# Tuning a helical minibinder against a DUF6795 protein

The starting design is a 64-residue minibinder that lays its first and third helices across the strands and neighboring loops of a DUF6795 domain-containing protein from Alteromonadales.

Target (possibly one domain of the protein): MLGMLRKKYTVELCPEVKGQLTINGLPVKNQVVERSLTYGDEEYTDSAITDSNGHFSFNNKQLQSHFPGNILHEPIVRQAIYVDYKDDNYLLWHAYQDGTEPAVEFEQMLERIVAELTTPEKEFRIPSQTIDGKSYKIYSICNW

Starting binder: RFRRRLSRFIRRYLRRMRRRYPRYFRKYLGLDDDDDDIDIDNLSDDELERLYHDFFRFRLRLRR

The predicted pose of the binder on its target:
């Protein structure tokens, strides 16, 4: 009975992801792409496989949680997308989502991942379009 | 606000990893048995985020 009184919240851990893998401009086919999402000390993983043009996608990831109703809860989601290709690991996305919904900047960047495997990993600092003085740090081999 | 929450999140994670996987944690940092542990509480926000990212990358390489 008391469990029925606890409010549940929808938490979107990661938006839809759409991207392409290339190496020297050529598609990387049939390659597993891994996604790892961390929220509330739990890790949620899934994978996708690139097609003949090197394209892959992930659905958005949502869950129901009582955690947002707890004033001690720190609503942070760690997001990682990576590829293990020919004995090396390539990081397409490593960032922290602030809150229970993706920022619009994350939605825009994750829907057009372009990952050329010869590109070195960089640190991106992306200013928030809506919150003055706020920025997001993202590690990735991609370009936007 | 977000940076403070993120810093607390990262410190909690790093302390947990140091406790659970002390040899991997020290190996990544280049610490031998005689070296003191890193003082996580005195790292800046940028140092914390960099350290966590580098440690995550190190762990990914070990999974191979």
């Amino acid at each position: 009975m008391l469990g029925m009184l606890r409010k549940k919240y929808t938490v979107e851990l990661c938006p839809e992801v759409k991207g392409q893998l290339t190496i020297n401009g050529l598609p990387v086919k049939n390659q597993v792409v891994e996604r790892s999402l961390t929220y509330g000390d739990e890790e949620y993983t899934d994978s996708a496989i690139t097609d003949s043009n090197g394209h892959f996608s992930f659905n958005n990831k949502q869950l129901q949680s009582h955690f947002p109703g707890n004033i001690l809860h720190e609503p942070i989601v760690r997001q990682a997308i990576y590829v293990d290709y020919k004995d090396d690991n390539y990081l397409l996305w490593h960032a922290y989502q602030d809150g229970t919904e993706p920022a619009v900047e994350f939605e825009q960047m994750l829907e057009r991942i372009v990952a050329e495997l010869t590109t070195p990993e960089k640190e991106f600092r992306i200013p928030s379009q809506t919150i003055d003085g706020k920025s997001y740090k993202i590690y990735s081999i991609c370009n936007w | 606000r977000f940076r403070r929450r993120l810093s607390r999140f990262i410190r909690r994670y790093l302390r947990r990893m140091r406790r659970r996987y002390p040899r991997y944690f020290r190996k990544y940092l280049g610490l031998d048995d005689d070296d003191d542990d890193i003082d996580i509480d005195n790292l800046s926000d940028d140092e914390l985020e960099r350290l966590y990212h580098d440690f995550f990358r190190f762990r990914l390489r070990l999974r191979r």

Helix 1 gathers hydrophobic side chains around target Ile76 and Tyr96, while its arginines pair with target Asp41, Glu74 and Asp98. Helix 3 runs from target Lys137 past His94 to Tyr82 and Asn89. The structures are models, so read every effect on binding as a prediction rather than a measurement. Each variant is built on and compared with the baseline, meaning the best design so far.

## The two contact helices

The first variant puts tyrosine in place of Phe58, a helix 3 residue with no lasting target contact. It is computed to be neutral, and the baseline stays. Tyrosine finds no partner either, although binder Arg50 loses its contacts with target Glu123 and Tyr139.

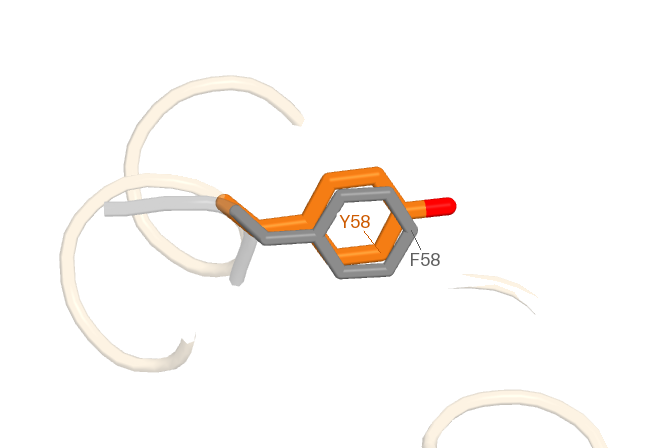
Tyrosine (orange) in place of Phe58 (gray), with no target residue, otherwise blue, near enough to draw. These views use one predicted model apiece and draw its polar contacts as dashes; the description keeps to bonds found in a majority of the models.

Next come lysine in place of Leu6, phenylalanine in place of Glu49 and glutamate in place of Arg50. Leu6 rests on target Tyr96, while the other two form salt bridges with target Lys137 and Glu123, respectively. The set is computed to be unfavorable. No reliable pose emerges, but adding charge to a hydrophobic patch and removing salt bridges are both plausible costs.

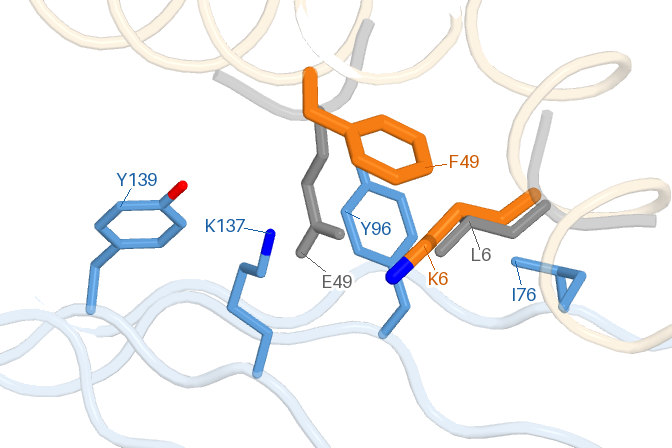
Lysine in place of Leu6 and phenylalanine in place of Glu49, with target Ile76, Tyr96, Lys137 and Tyr139.

Another variant has serine in place of Leu6, histidine in place of Phe9 and phenylalanine in place of Leu60. Leu6 and Phe9 share target Tyr96, Phe9 also meets target Ile76, and Leu60 lies against target Tyr82 and Asn89. The computed effect is unfavorable. The binder's placement is uncertain, though a less hydrophobic helix 1 may contribute.

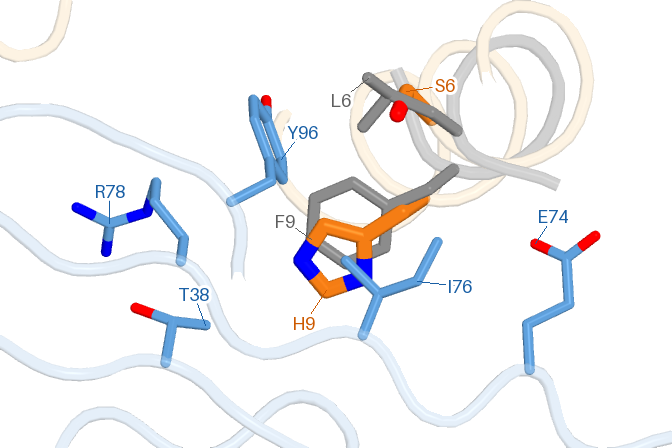
Histidine in place of Phe9 and serine in place of Leu6, near target Ile76 and Tyr96.

Glutamate in place of Asp46 lengthens a helix 3 acid that pairs with target Arg125 and Lys137. This is computed to make little difference and is not kept. Glu46 only grazes target Lys137, suggesting that the original bridges are dispensable.

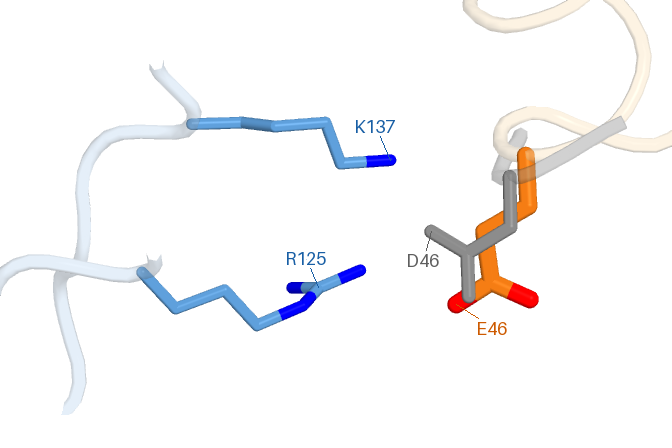
Glutamate in place of Asp46, beside target Arg125 and Lys137.

Leucine in place of Phe2 comes with isoleucine in place of Phe56 and leucine in place of Arg57. Phe2 touches target Ile76, Asp98 and Lys134, Phe56 covers target Ala80 and His94, and Arg57 bonds to target Glu121 and the Asn89 backbone. Together the changes are computed to be unfavorable. Losing two aromatic rings could matter, but there is no trustworthy pose to check.

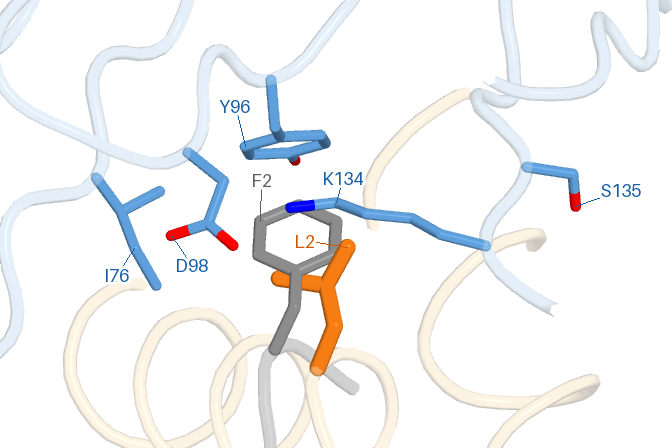
Leucine in place of Phe2, among target Ile76, Tyr96, Asp98 and Lys134.

Tryptophan in place of Phe9 enlarges the ring over target Ile76 and Tyr96. It is computed to be favorable and becomes the baseline. Trp9 keeps both partners and reaches target Thr38, while binder Tyr52 gains contact with target His94. The broader indole probably covers this patch more fully.

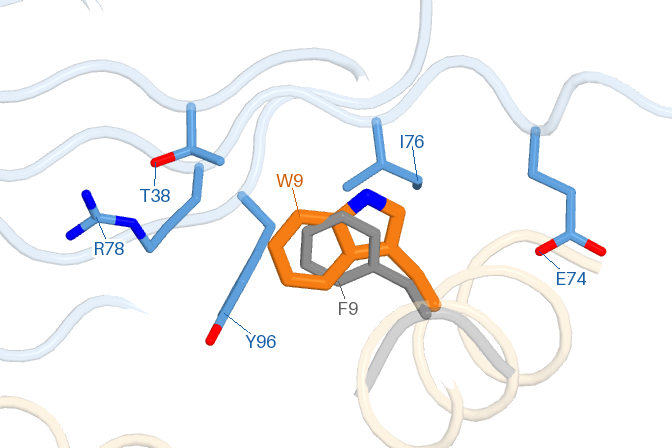
Tryptophan in place of Phe9, with target Thr38, Ile76 and Tyr96.

## Helix 3 and the binder's loops

Isoleucine in place of Leu31 alters a loop residue with no stable target contact. The result is computed to be neutral, so leucine stays. Ile31 is equally uninvolved, though binder Arg12 picks up a salt bridge to target Glu74.

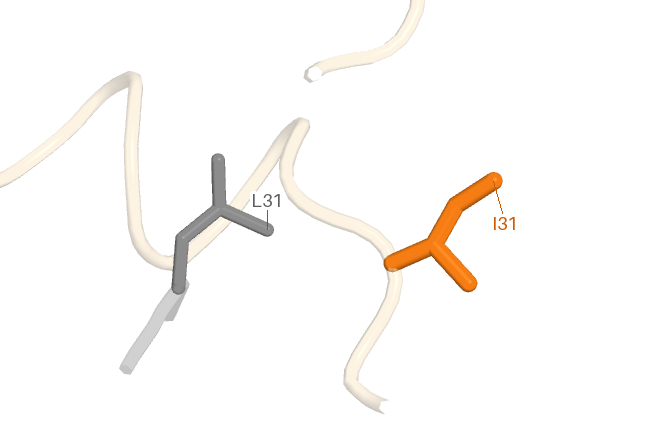
Isoleucine in place of Leu31, with the old binder overlaid on the new pose and no target residue in range.

Now glutamate in place of Asp46 returns, alongside leucine in place of Tyr52. Asp46 pairs with target Arg125 and Lys137; Tyr52 hydrogen-bonds to target Arg78 and touches target His94 and Tyr96. The pair is computed to be favorable, and both carry forward. Leu52 retains only target Tyr96, Glu46 bridges to target Lys137 while sitting near the like-charged Glu123, and binder Tyr13 and Arg16 settle against target Thr38 and Asp41. A smaller residue 52 may let helix 1 sit closer, but that change is not tested alone.

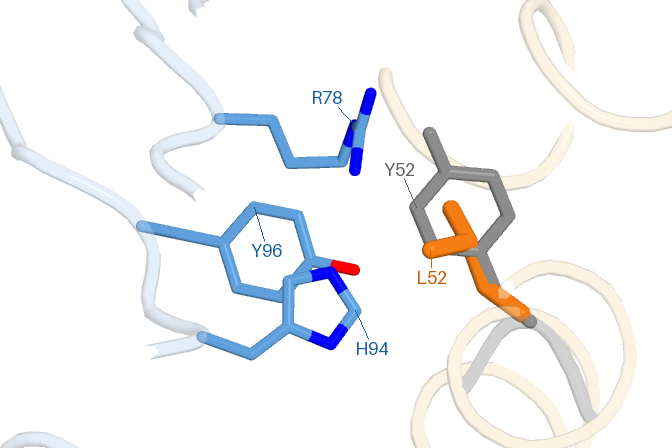
Leucine in place of Tyr52, with target Arg78, His94 and Tyr96.

The next variant combines serine in place of Arg1, glutamate in place of Asp37 and isoleucine in place of Leu60. Only Leu60 engages the target, at Tyr82 and Asn89. Computed to be neutral, the set is left behind. Ile60 holds the same partners, so a similar hydrophobe seems acceptable.

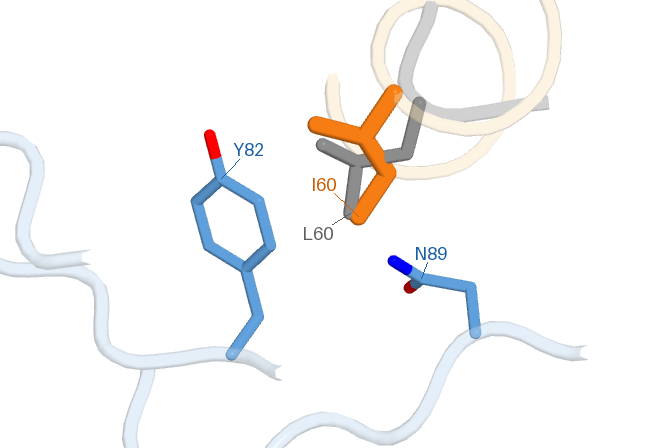
Isoleucine in place of Leu60, beside target Tyr82 and Asn89.

Serine in place of Arg1 and threonine in place of Ser44, both at noncontacting loop positions, accompany methionine in place of Arg57, which bonds to target Glu121 and the Asn89 backbone. This variant is computed to be favorable and takes over as baseline. Met57 trades those polar links for packing against target Leu91, and binder Phe56 reaches target Arg78. The hydrophobic contact is a plausible cause, though the loop changes may contribute.

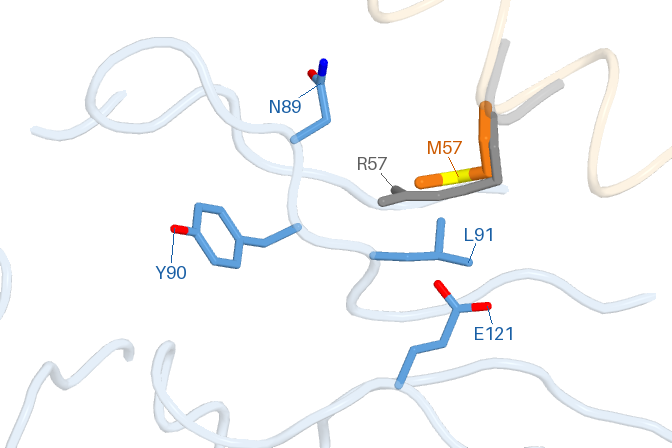
Methionine in place of Arg57, with target Asn89, Leu91 and Glu121.

Phenylalanine in place of Arg50 replaces a side chain that pairs with target Glu123 and leans on target Tyr139. The change is computed to be unfavorable. Phe50 makes no lasting contact, and binder Phe56 and Met57 lose target His94 and Leu91, respectively. A long, positive side chain apparently suits this spot better than a rigid ring.

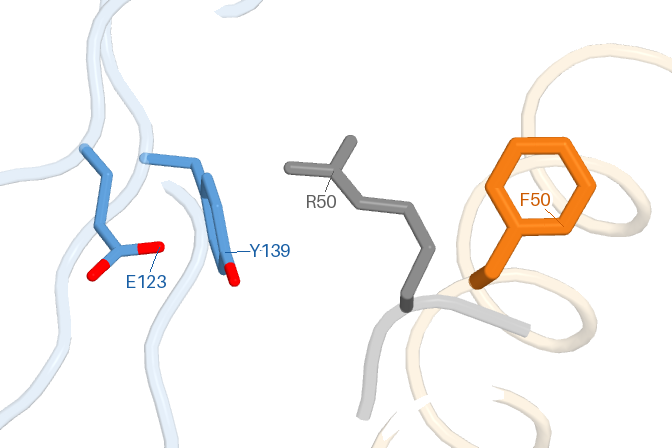
Phenylalanine in place of Arg50, with target Glu123 and Tyr139.

## Helix 1 and its surroundings

Helix 1 receives leucine in place of Arg5, glutamine in place of Tyr13 and tryptophan in place of Arg16. The arginines bridge to target Asp98 and Asp41, respectively, while Tyr13 brushes target Thr38 and Arg78. The combination is computed to be strongly unfavorable. The binder shifts, with Leu5 on target Pro75, Gln13 skimming target Gly40 and Asp41, and Trp16 unengaged. The lost salt bridges may have helped position the helix.

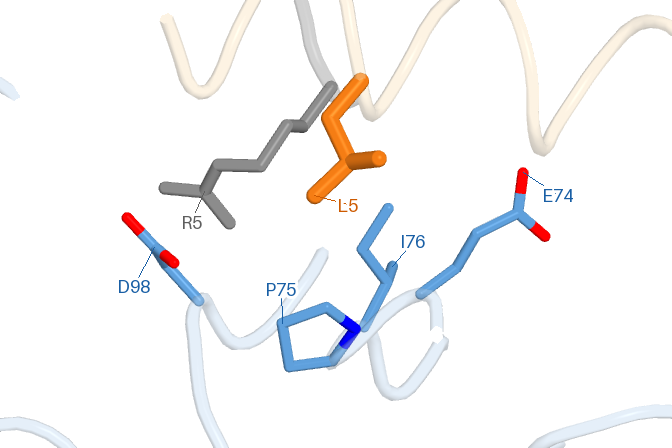
Leucine in place of Arg5, near target Glu74, Pro75, Ile76 and Asp98.

Glutamine in place of Met17, tyrosine in place of Arg18 and, in helix 2, phenylalanine in place of Tyr24 all affect residues without steady target partners. They are computed to be favorable together and join the baseline. The new residues also stay off the target, and binder Phe56 loses target His94, so the contacts do not explain the gain.

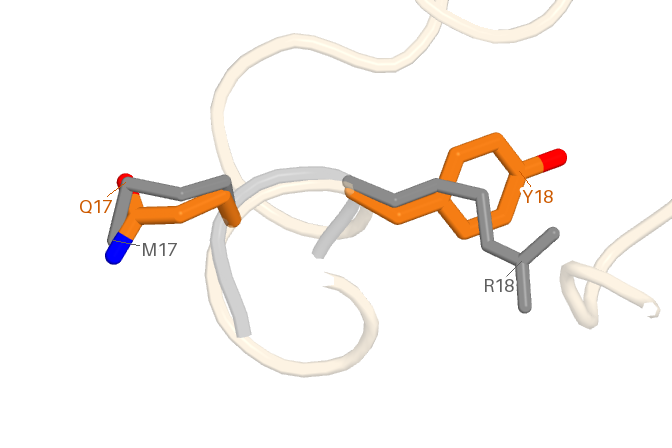
Glutamine in place of Met17 and tyrosine in place of Arg18, with no target residue close enough to show.

Histidine in place of Phe2 is tried with lysine in place of Arg16 and glutamate in place of Phe56. Phe2 sits among target Ile76, Tyr96, Asp98 and Lys134, Arg16 pairs with target Asp41, and Phe56 covers target Arg78, Ala80, Tyr82 and Leu91. The computed outcome is strongly unfavorable. With no dependable pose, the cost of burying a charge at position 56 is only one possible reason.

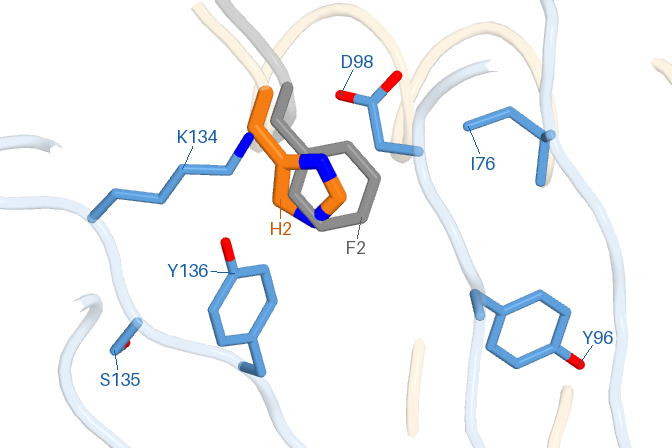
Histidine in place of Phe2, with target Ile76, Tyr96, Asp98 and Lys134.

## Individual sites on the helices and loop

Glutamate in place of Asp37, now alone, lengthens a loop residue that has no regular target contact. It is computed to be neutral and is not adopted. Glu37 likewise finds no partner.

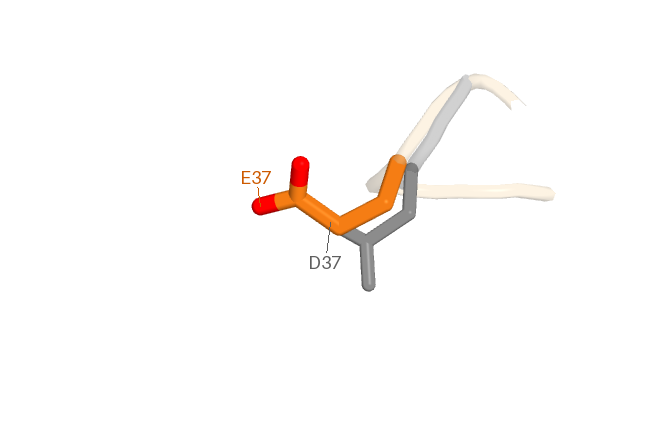
Glutamate in place of Asp37, with no target residue nearby to draw.

Asparagine in place of Arg8 removes a helix 1 charge that pairs with target Glu74. The computed effect is negligible, and arginine stays. Asn8 hydrogen-bonds to the same glutamate, which may compensate.

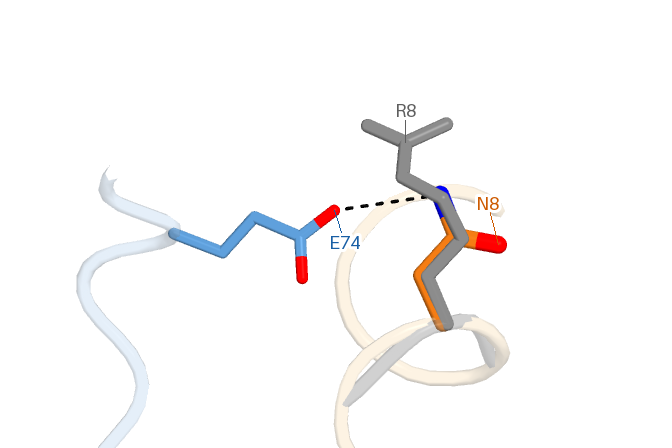
Asparagine in place of Arg8, beside target Glu74.

Threonine in place of Leu60 puts a smaller, more polar residue where leucine meets target Tyr82 and Asn89. This is computed to be strongly unfavorable. Thr60 keeps only target Asn89, and binder Ile10 and Glu49 lose packing too. Since isoleucine keeps both partners in a neutral variant, hydrophobic cover for target Tyr82 probably matters.

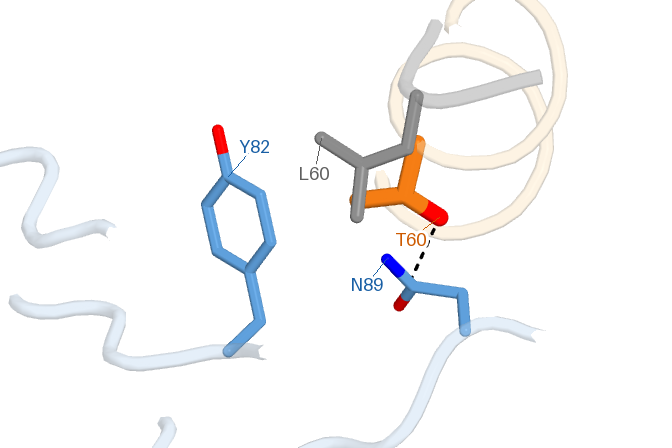
Threonine in place of Leu60, with target Tyr82 and Asn89.

Methionine in place of His53 swaps out a helix 3 residue that hydrogen-bonds to target Glu121 and touches target Tyr139. The variant is computed to be about level with the baseline, which stands. Met53 turns to target Leu91 and His94, apparently an even trade.

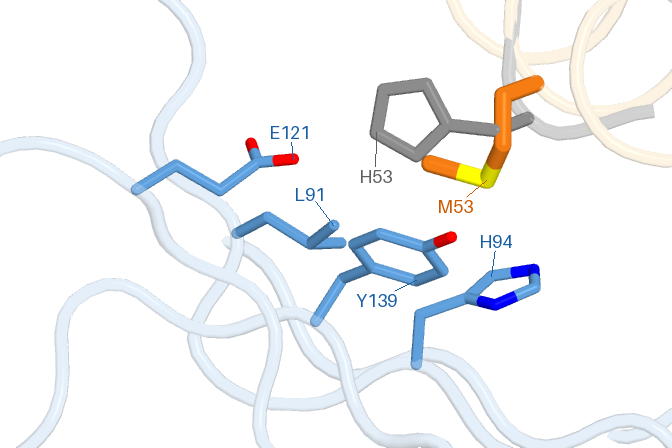
Methionine in place of His53, among target Leu91, His94, Glu121 and Tyr139.

Glycine in place of Ile10 removes a helix 1 side chain resting on target Tyr96. It is computed to be favorable and is kept. Gly10 has no steady contact, but binder Arg5 now lies against target Pro75 and Ile76, near the like-charged Lys134, while binder Trp9 and Arg16 lose some packing. The helix may settle differently, although glycine usually destabilizes helices and these contacts do not clearly explain the result.

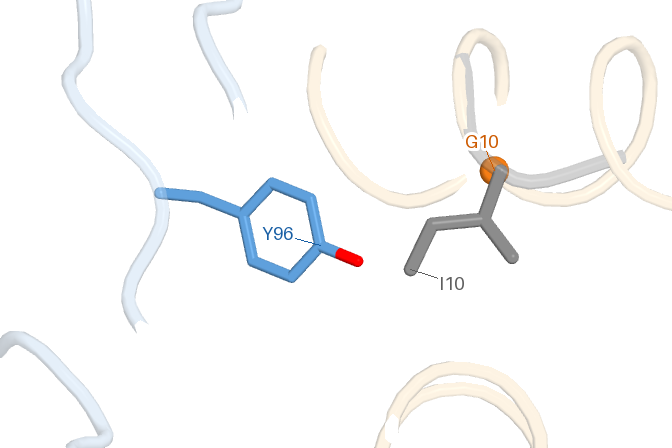
Glycine in place of Ile10, beside target Tyr96.

## The whole interface

The Gly10 variant is the best design overall, computed to be far more favorable than the start. It also carries Ser1, Trp9, Gln17, Tyr18, Phe24, Thr44, Glu46, Leu52 and Met57.

Final binder: SFRRRLSRWGRRYLRRQYRRYPRFFRKYLGLDDDDDDIDIDNLTDEELERLLHDFFMFRLRLRR

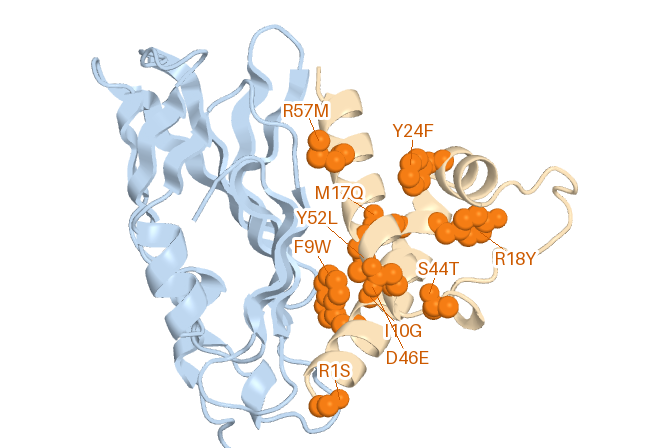
The final complex, with the target pale blue, the binder pale orange and side chains that differ from the start as orange spheres.

The predictions favor two hydrophobic patches bordered by charge. On helix 1, Phe2, Leu6 and Trp9 cover target Ile76 and Tyr96, with the clearest evidence for a large aromatic at position 9. On helix 3, Phe56, Met57 and Leu60 cover the region around target Tyr82 and Leu91, and position 60 appears to want leucine or isoleucine. Around these patches, the favored designs keep arginine at binder positions 5 and 16, facing target acids, and at 50, beside target Tyr139.

Binder positions 8, 46 and 53 accept the alternatives tried, position 52 can be leucine, and position 10 needs no side chain. The predictions argue against threonine at 60 and phenylalanine at 50. Less directly, because the changes come in groups, they also discourage putting polar or charged residues into either hydrophobic patch or removing Arg5 and Arg16 together.